# Fitting a nanobody to a cohesin domain-containing protein

This site poses a mixed chemical problem: nonpolar side chains lie beside acidic and basic groups and exposed backbone. A binder has to cover the greasy patches without leaving buried polar groups unpaired. The target is a cohesin domain-containing protein from a Gemmatimonadota bacterium, and the binder is a 115-residue nanobody. All structures here are computed, so every effect on binding is a prediction, not a measurement.

Target sequence: MQRFVLLSLAASLSALTPVMAQSLELRAHQHSSGPVTAGIGDTVQIDVVARLDCLGVSGIDLHLSLPTSAFEVIDHSPEYAGIQPFSKGSLFDNVVTAYNGISDVPEVVAEDRTHFRYAALAGLGDSRVLKGDGLVASFEVVVQGTLNHAEVRIEDTPILETRLVLPDGTTERRFVSLNGIDVSTGLFLTAIEEGSWAQVKGAVD

Starting nanobody: EVQLVESGGGLVQAGESLRLSCAASGSIASADLVGWYRQPPGKQREGVAAIFSRGIIDYAESVKGRFAISKANAKNTVYLQMNSLRPEDTAVYYCKVWGMYHRYWGQGTQVTVSS

The predicted pose of the binder on its target:
Amino acid sequence: MQRFVLLSLAASLSALTPVMAQSLELRAHQHSSGPVTAGIGDTVQIDVVARLDCLGVSGIDLHLSLPTSAFEVIDHSPEYAGIQPFSKGSLFDNVVTAYNGISDVPEVVAEDRTHFRYAALAGLGDSRVLKGDGLVASFEVVVQGTLNHAEVRIEDTPILETRLVLPDGTTERRFVSLNGIDVSTGLFLTAIEEGSWAQVKGAVD
Amino acid sequence: EVQLVESGGGLVQAGESLRLSCAASGSIASADLVGWYRQPPGKQREGVAAIFSRGIIDYAESVKGRFAISKANAKNTVYLQMNSLRPEDTAVYYCKVWGMYHRYWGQGTQVTVSS
């Protein structure tokens, strides 16, 4: 009952605050919210979901990272050289992919993290303006190691700025909110040894 | 750090051709997009033609079939061949290089097409 009222009020509030709600979040496929657990050898599909509200955009430059020890990024397009992690989402289905790959970022090589990037721009053939909420892209990872609260992060640093491209093709805007996802990885056996098993399952709290 | 210098603009009659050049002072090999934008009098800057990574080329609908973009990587130069020019093509034309490490614009070159 409260959810239906909130949805109605949220629609009204969105009309009053057109630029205040641009957000990007990661969601495990078929999960609605909350922490995700995955065992070694599991494949996890992660969706990149945007809320643009009234803001019209013509592109995105998306920077992600994840712990190398916990995950291997799956190549979505093995017919091409290198790794292309991303599949195109329906919100951005009519764009030109400008980059889809692993990022070589010497400035962060000391981190135990894999960096990868999706850059997509509307074509110049018309004045396409992308609006609304939806799936920007998806990617898949294989769990290859144990880590409590393995963070898949949307990067927003001076070197790794996740941002929207506006319809002039040049003006760029940062998101108001960027929400990564925590995945607790491990073997997920029965709780035979509470200390180490709890750390593997991410039940440290 | 990388400078982009456009050249080849000028005054021409409708139906004539021009070729614009954009010389970069440093390497643009890792750019995700190299392209041309234009700003008509009293209007916002708009995209004209672009070369994306992996060789994908796109054009604004208004110039498709008349304009051709190309690049010479060995010379760090981007070209725009403009054929069958129209008065509405009158604008300042800007070169753009865009990517993770590239956020560069040229200073622009004026193209004026008289009727």

Numbering is sequential along each chain, not an antibody scheme. Swaps are always in the binder, whose binding loops are CDR1, CDR2 and CDR3. Each design is built from, and compared with, the best so far: the working design.

## Around target Arg117 and Val96

CDR1 Asp32 forms a salt bridge with target Arg117, which CDR3 Gly99 grazes. Does p.Asp32Gln with p.Gly99Arg outperform the starting nanobody?

Result: No, it is predicted to underperform badly. No reliable pose emerges, though removing an acid and adding a positive charge near an arginine plausibly hurts.

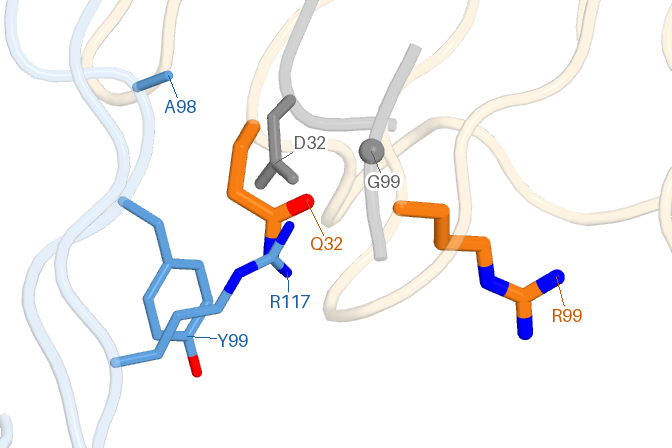
Swaps p.Asp32Gln and p.Gly99Arg near target Tyr99 and Arg117, with old side chains gray, new ones orange and target residues blue. Dashes in these pictures mark polar contacts in a single prediction; the text counts only contacts that most of the models share.

CDR2 Ile56 rests against target Val96. Does p.Ile56Val make the binder stickier?

Result: No, it is modelled as about equally sticky, so Ile56 stays. The shorter valine only brushes target Val96, suggesting that this contact has some slack.

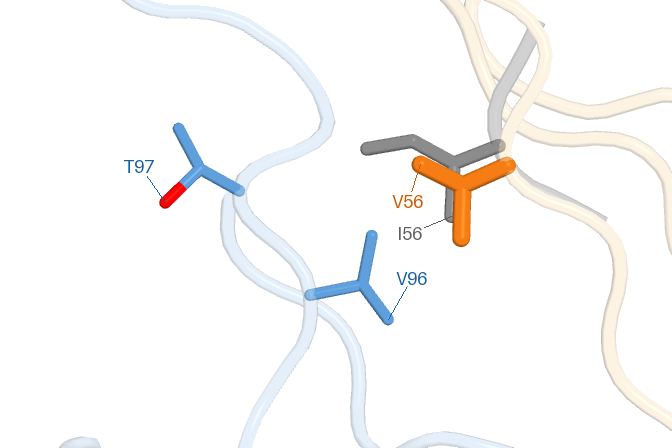
Swap p.Ile56Val beside target Val96 and Thr97.

## The acidic residues and the Leu124 loop of the target

CDR2 Ser53 hydrogen-bonds to the backbone of target Ala98. CDR3 Arg103 pairs with target Asp61 and Glu172, close to the like charge of target Arg163. Should we worry about p.Ser53Gly with p.Arg103Ser?

Result: Yes, binding is predicted to worsen. Gly53 hardly reaches target Ala98, and Ser103 offers only a hydrogen bond to target Glu172. New CDR3 contacts with target Arg163 and Pro158 apparently cannot compensate.

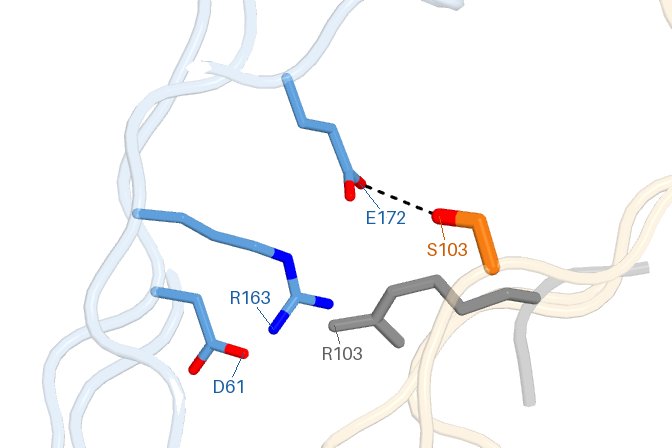
Swap p.Arg103Ser with target Asp61, Arg163 and Glu172.

CDR2 Tyr59 shares a backbone hydrogen bond with target Gly125, while CDR3 Tyr101 skims target Asp104 through Glu107. Does binding survive p.Tyr59Gly with p.Tyr101Lys intact?

Result: No, predicted binding weakens greatly. Lys101 gains a salt bridge with target Glu107, but Gly59 loses the backbone bond, perhaps because glycine loosens the chain.

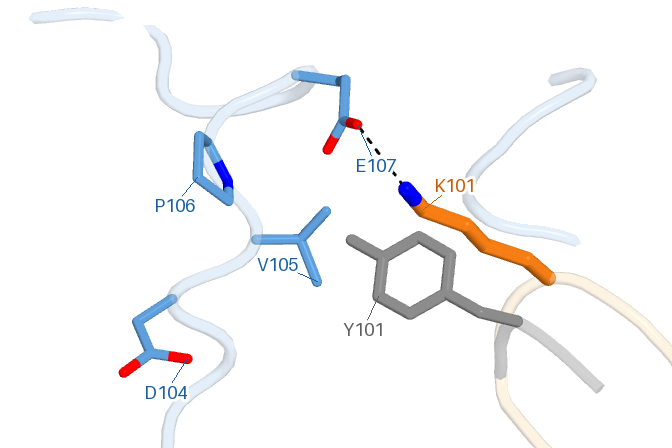
Swap p.Tyr101Lys beside target Asp104 through Glu107.

CDR2 Asp58 lies against target Gly123 and Leu124, bonding to the latter's backbone, and Tyr101 still skims its loop. Is p.Asp58Glu with p.Tyr101Arg bad news for binding?

Result: No, the prediction is good news, and both swaps enter the working design. Glu58 contacts target Val96 and Leu124, while Arg101 forms a salt bridge with target Glu107. Longer reach and charge pairing may both help.

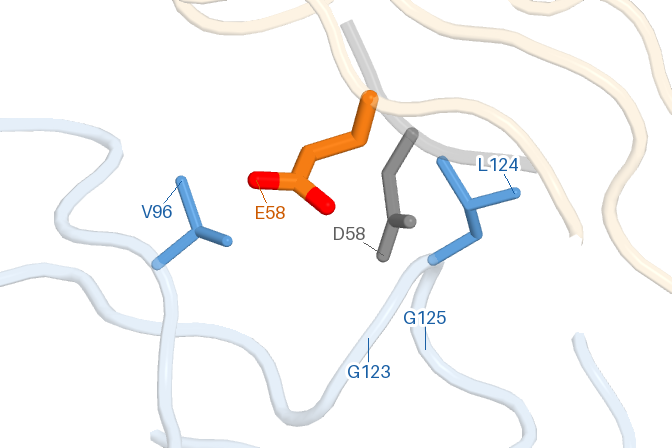
Swap p.Asp58Glu with target Val96, Gly123 and Leu124.

## The face of the target's strands

Asp32 now lies against target Ala98 and Tyr99 while pairing with Arg117, and binder Tyr59 grazes target Leu124. Does p.Asp32Ile with p.Tyr59Ser outperform the working design?

Result: No, it is predicted to fall far short. Ile32 touches target Tyr99 and Arg117 without a salt bridge, Ser59 still grazes target Leu124, and binder Trp98 loses its hydrogen bond to target Glu172. The lost charge pair is a suspect, but so is replacing Tyr59, now twice part of a large decline.

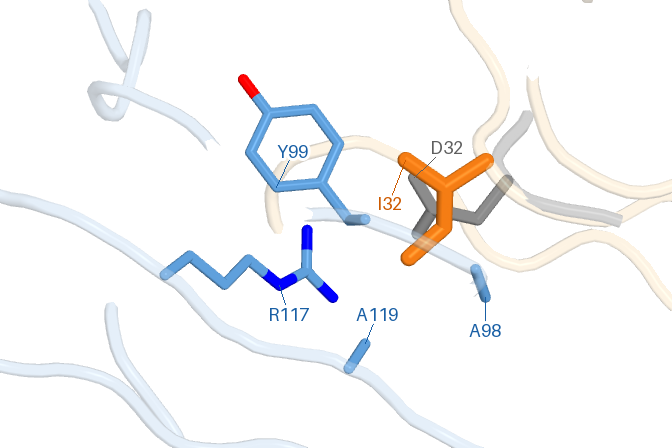
Swap p.Asp32Ile with target Ala98, Tyr99 and Arg117.

CDR1 Leu33 only brushes target Leu121. Does p.Leu33Ile make the binder stickier?

Result: No, it is modelled as far less sticky. Ile33 packs against target Leu121, but binder Phe52 loses its packing there and on target Ala98. Branching nearer the backbone may displace this aromatic neighbor.

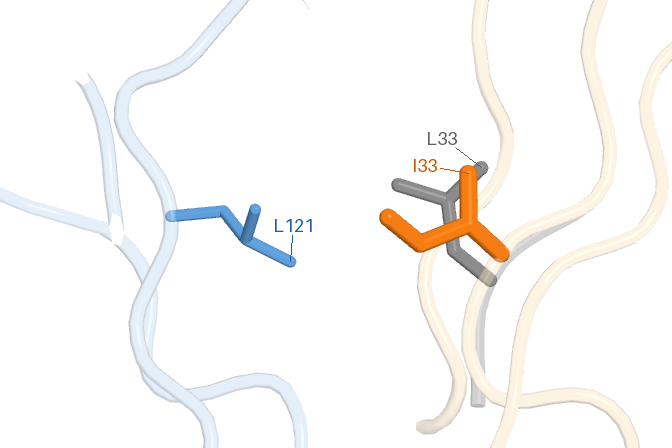
Swap p.Leu33Ile beside target Leu121.

CDR3 Met100 nestles among target His63, Val105 and Arg117. Is p.Met100Ser cause for worry?

Result: Yes, binding is predicted to worsen sharply. Of those target partners, Ser100 keeps only Arg117. A short polar side chain probably cannot fill the space that flexible, nonpolar methionine occupies.

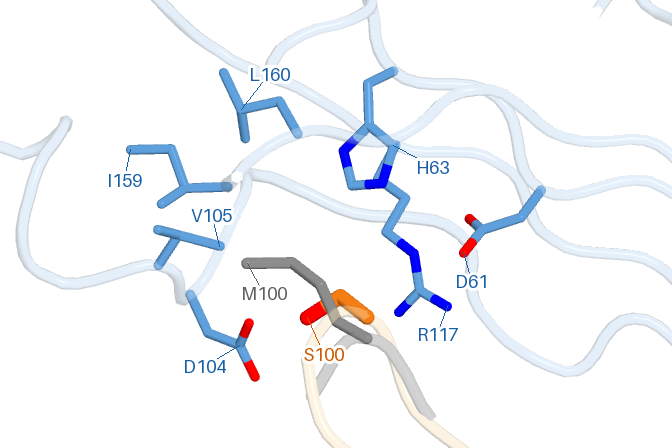
Swap p.Met100Ser among target His63, Val105 and Arg117.

CDR2 Arg54 contacts target Gln84 and bonds to the backbone of target Asn100, while Ile56 rests on target Val96. Does binding survive p.Arg54Thr with p.Ile56Val?

Result: Yes, it is predicted to improve, and both swaps carry forward. Thr54 grazes target Thr97, Val56 holds target Val96, and framework Tyr37 gains a hydrogen bond to the backbone of target Gly123. Since p.Ile56Val alone is neutral in the starting nanobody, shedding the bulky arginine may be what lets the binder settle.

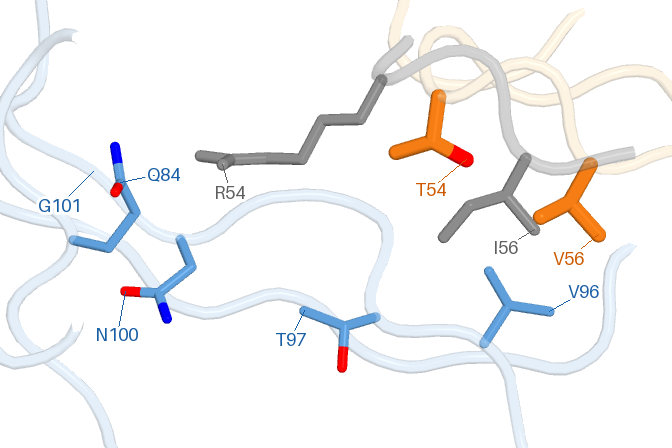
Swaps p.Arg54Thr and p.Ile56Val with target Gln84, Val96, Thr97 and Asn100.

## The target's loops and the surroundings of Arg117

Glu58 now hydrogen-bonds to the backbone of target Gly123 and Leu124, and Arg101 pairs with target Glu107. Is p.Glu58Asp with p.Arg101Tyr bad news?

Result: Yes, this double reversal is bad news for predicted binding. Asp58 bonds only to target Leu124, and Tyr101 replaces the salt bridge with a hydrogen bond. Shorter reach, lost charge or both could be responsible.

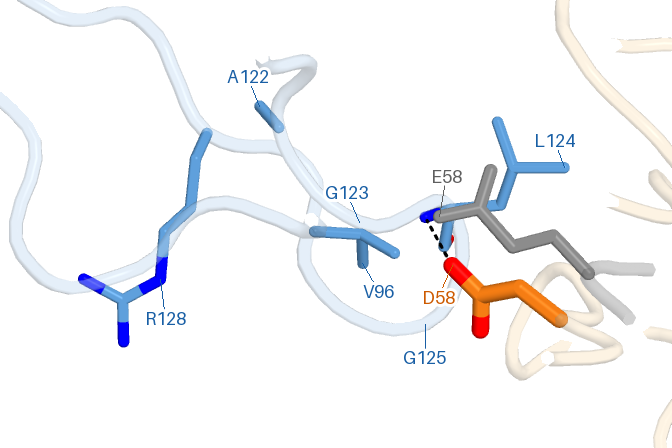
Swap p.Glu58Asp beside target Gly123 and Leu124.

CDR1 Ala29 has no lasting target contact, whereas Met100 touches target His63, Val105 and Arg117. Does p.Ala29Ser with p.Met100Gly outperform the working design?

Result: No, its computed performance is far poorer. Ser29 also lacks a steady partner, and Gly100 merely skims target Asp61 and Arg117. As with serine at 100, lost methionine packing is the likely cause.

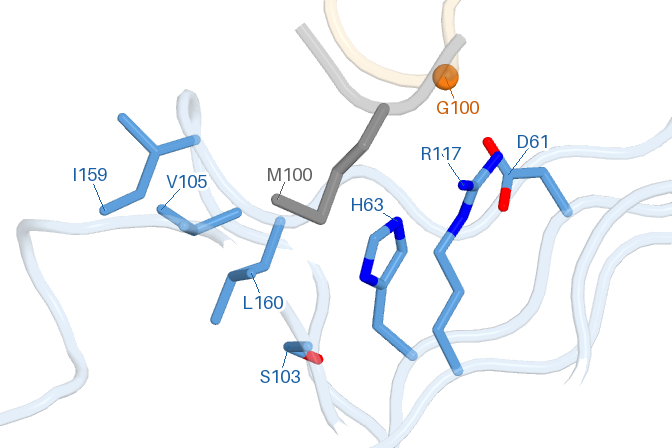
Swap p.Met100Gly among target Asp61, His63, Val105 and Arg117.

Asp32 touches target Tyr99 and pairs with target Arg117. Does p.Asp32Glu make the binder stickier?

Result: No, predicted stickiness is about equal, so Asp32 stays. Glu32 keeps both contacts and adds target Ala98, while binder Glu58 loses one hydrogen bond. Either acid seems able to serve the salt bridge.

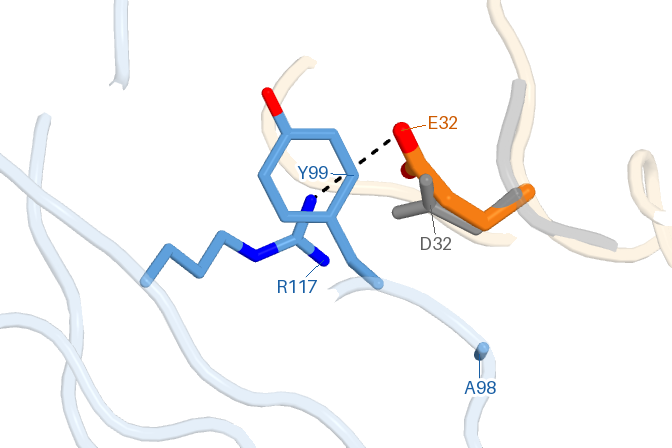
Swap p.Asp32Glu with target Ala98, Tyr99 and Arg117.

CDR2 Phe52 covers target Val96, Ala98, Leu121 and Gly123, and neighboring Ser53 grazes target Ala98. Should p.Phe52Leu with p.Ser53Lys worry us?

Result: Yes, much weaker binding is expected. Leu52 retains only target Val96, and binder Leu33 and Tyr37 lose contact with target Gly123. A salt bridge from Lys53 to target Asp104 apparently cannot offset the lost packing.

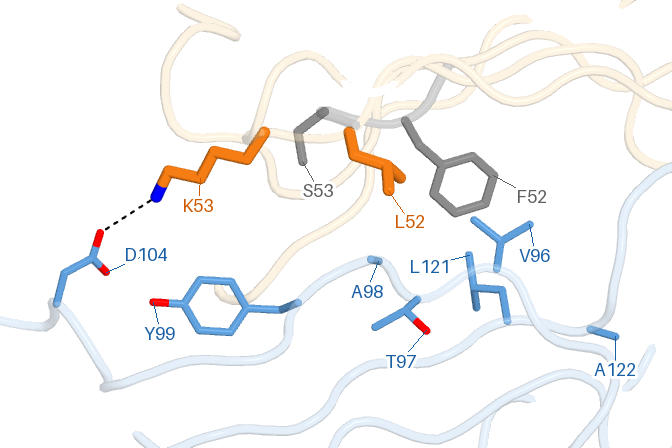
Swaps p.Phe52Leu and p.Ser53Lys with target Val96, Ala98, Asp104 and Leu121.

Glu58 grips the backbone of target Gly123 and Leu124, while Met100 sits against target His63, Val105 and Arg117. Does binding survive p.Glu58Asp with p.Met100Gly intact?

Result: No, it is predicted to weaken severely. The pose is too uncertain for contacts to explain why, though both swaps appear in earlier declines.

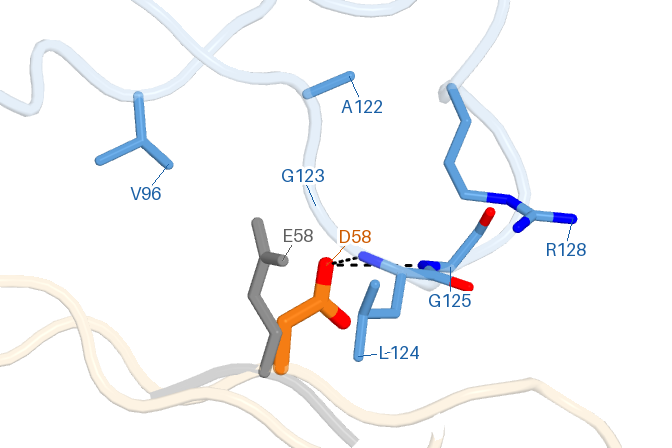
Swap p.Glu58Asp near target Val96, Gly123 and Leu124.

## Target Asp61, Glu172 and Thr97

Arg103 forms salt bridges with target Asp61 and Glu172, near the positive charge of target Arg117. Is p.Arg103His bad news?

Result: Yes, the prediction is very bad news, with no dependable pose. Histidine is shorter and mostly neutral, so it probably cannot satisfy both acids.

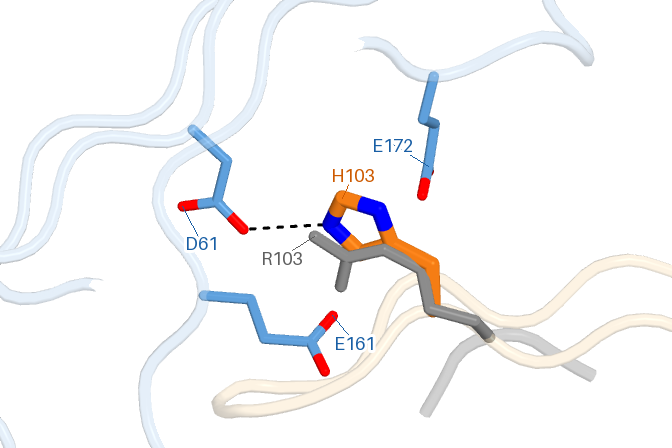
Swap p.Arg103His with target Asp61, Glu161 and Glu172.

CDR3 Trp98 lies on target Asp61, Ala119 and Leu121 and hydrogen-bonds to target Glu172, while Glu58 holds the target's Leu124 loop. Does p.Glu58Tyr with p.Trp98Leu outperform the working design?

Result: No, it is predicted to do far worse, and its placement is uncertain. Leucine lacks tryptophan's broad ring and hydrogen-bond donor, but a bulky Tyr58 could also contribute.

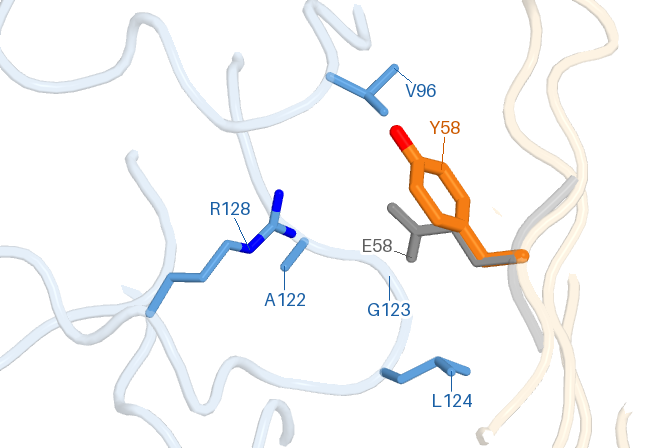
Swap p.Glu58Tyr, laid onto the earlier design's pose, near target Gly123 and Leu124.

CDR2 Thr54 scarcely reaches target Thr97. Does p.Thr54Asn make the binder stickier?

Result: Yes, it is modelled as stickier and becomes the working design. Asn54 hydrogen-bonds to the backbone of target Thr97, suggesting that its amide reaches a partner that threonine's hydroxyl misses.

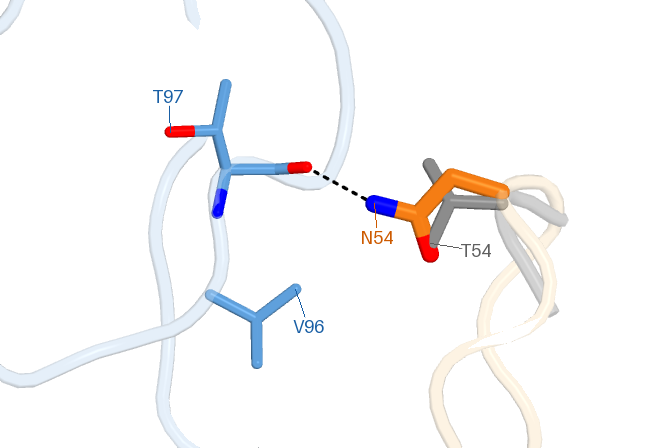
Swap p.Thr54Asn beside target Val96 and Thr97.

## The whole interface

The best design overall carries p.Arg54Asn, p.Ile56Val, p.Asp58Glu and p.Tyr101Arg. It is predicted to bind far better than the start, with a confidently modelled interface.

Final nanobody: EVQLVESGGGLVQAGESLRLSCAASGSIASADLVGWYRQPPGKQREGVAAIFSNGVIEYAESVKGRFAISKANAKNTVYLQMNSLRPEDTAVYYCKVWGMRHRYWGQGTQVTVSS

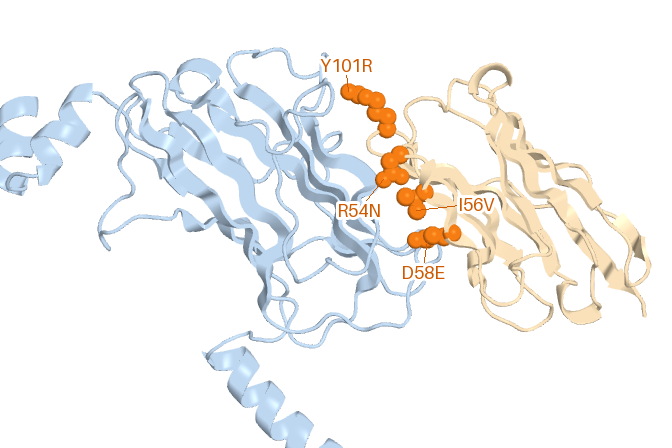
The final complex, with the target pale blue, the binder pale orange and side chains that differ from the start as orange spheres.

The predictions favor large packing side chains at binder positions 52, 98 and 100. The case for Met100 is the clearest, since Phe52 and Trp98 are replaced only alongside other swaps. Around them, the favored charges complement the target's: either acid at 32 for target Arg117, arginine at 103 for target Asp61 and Glu172, and arginine at 101 for target Glu107, a gain seen together with Glu58. Exposed target backbone suits hydrogen bonds from binder Tyr37, Asn54 and Glu58, while position 56 accepts valine or isoleucine.

The predictions argue against shrinking Met100, neutralizing Arg103 or putting isoleucine at 33. Less directly, they disfavor removing the acid at 32 or replacing Tyr59. A new contact appears worthwhile only when the surrounding packing survives it.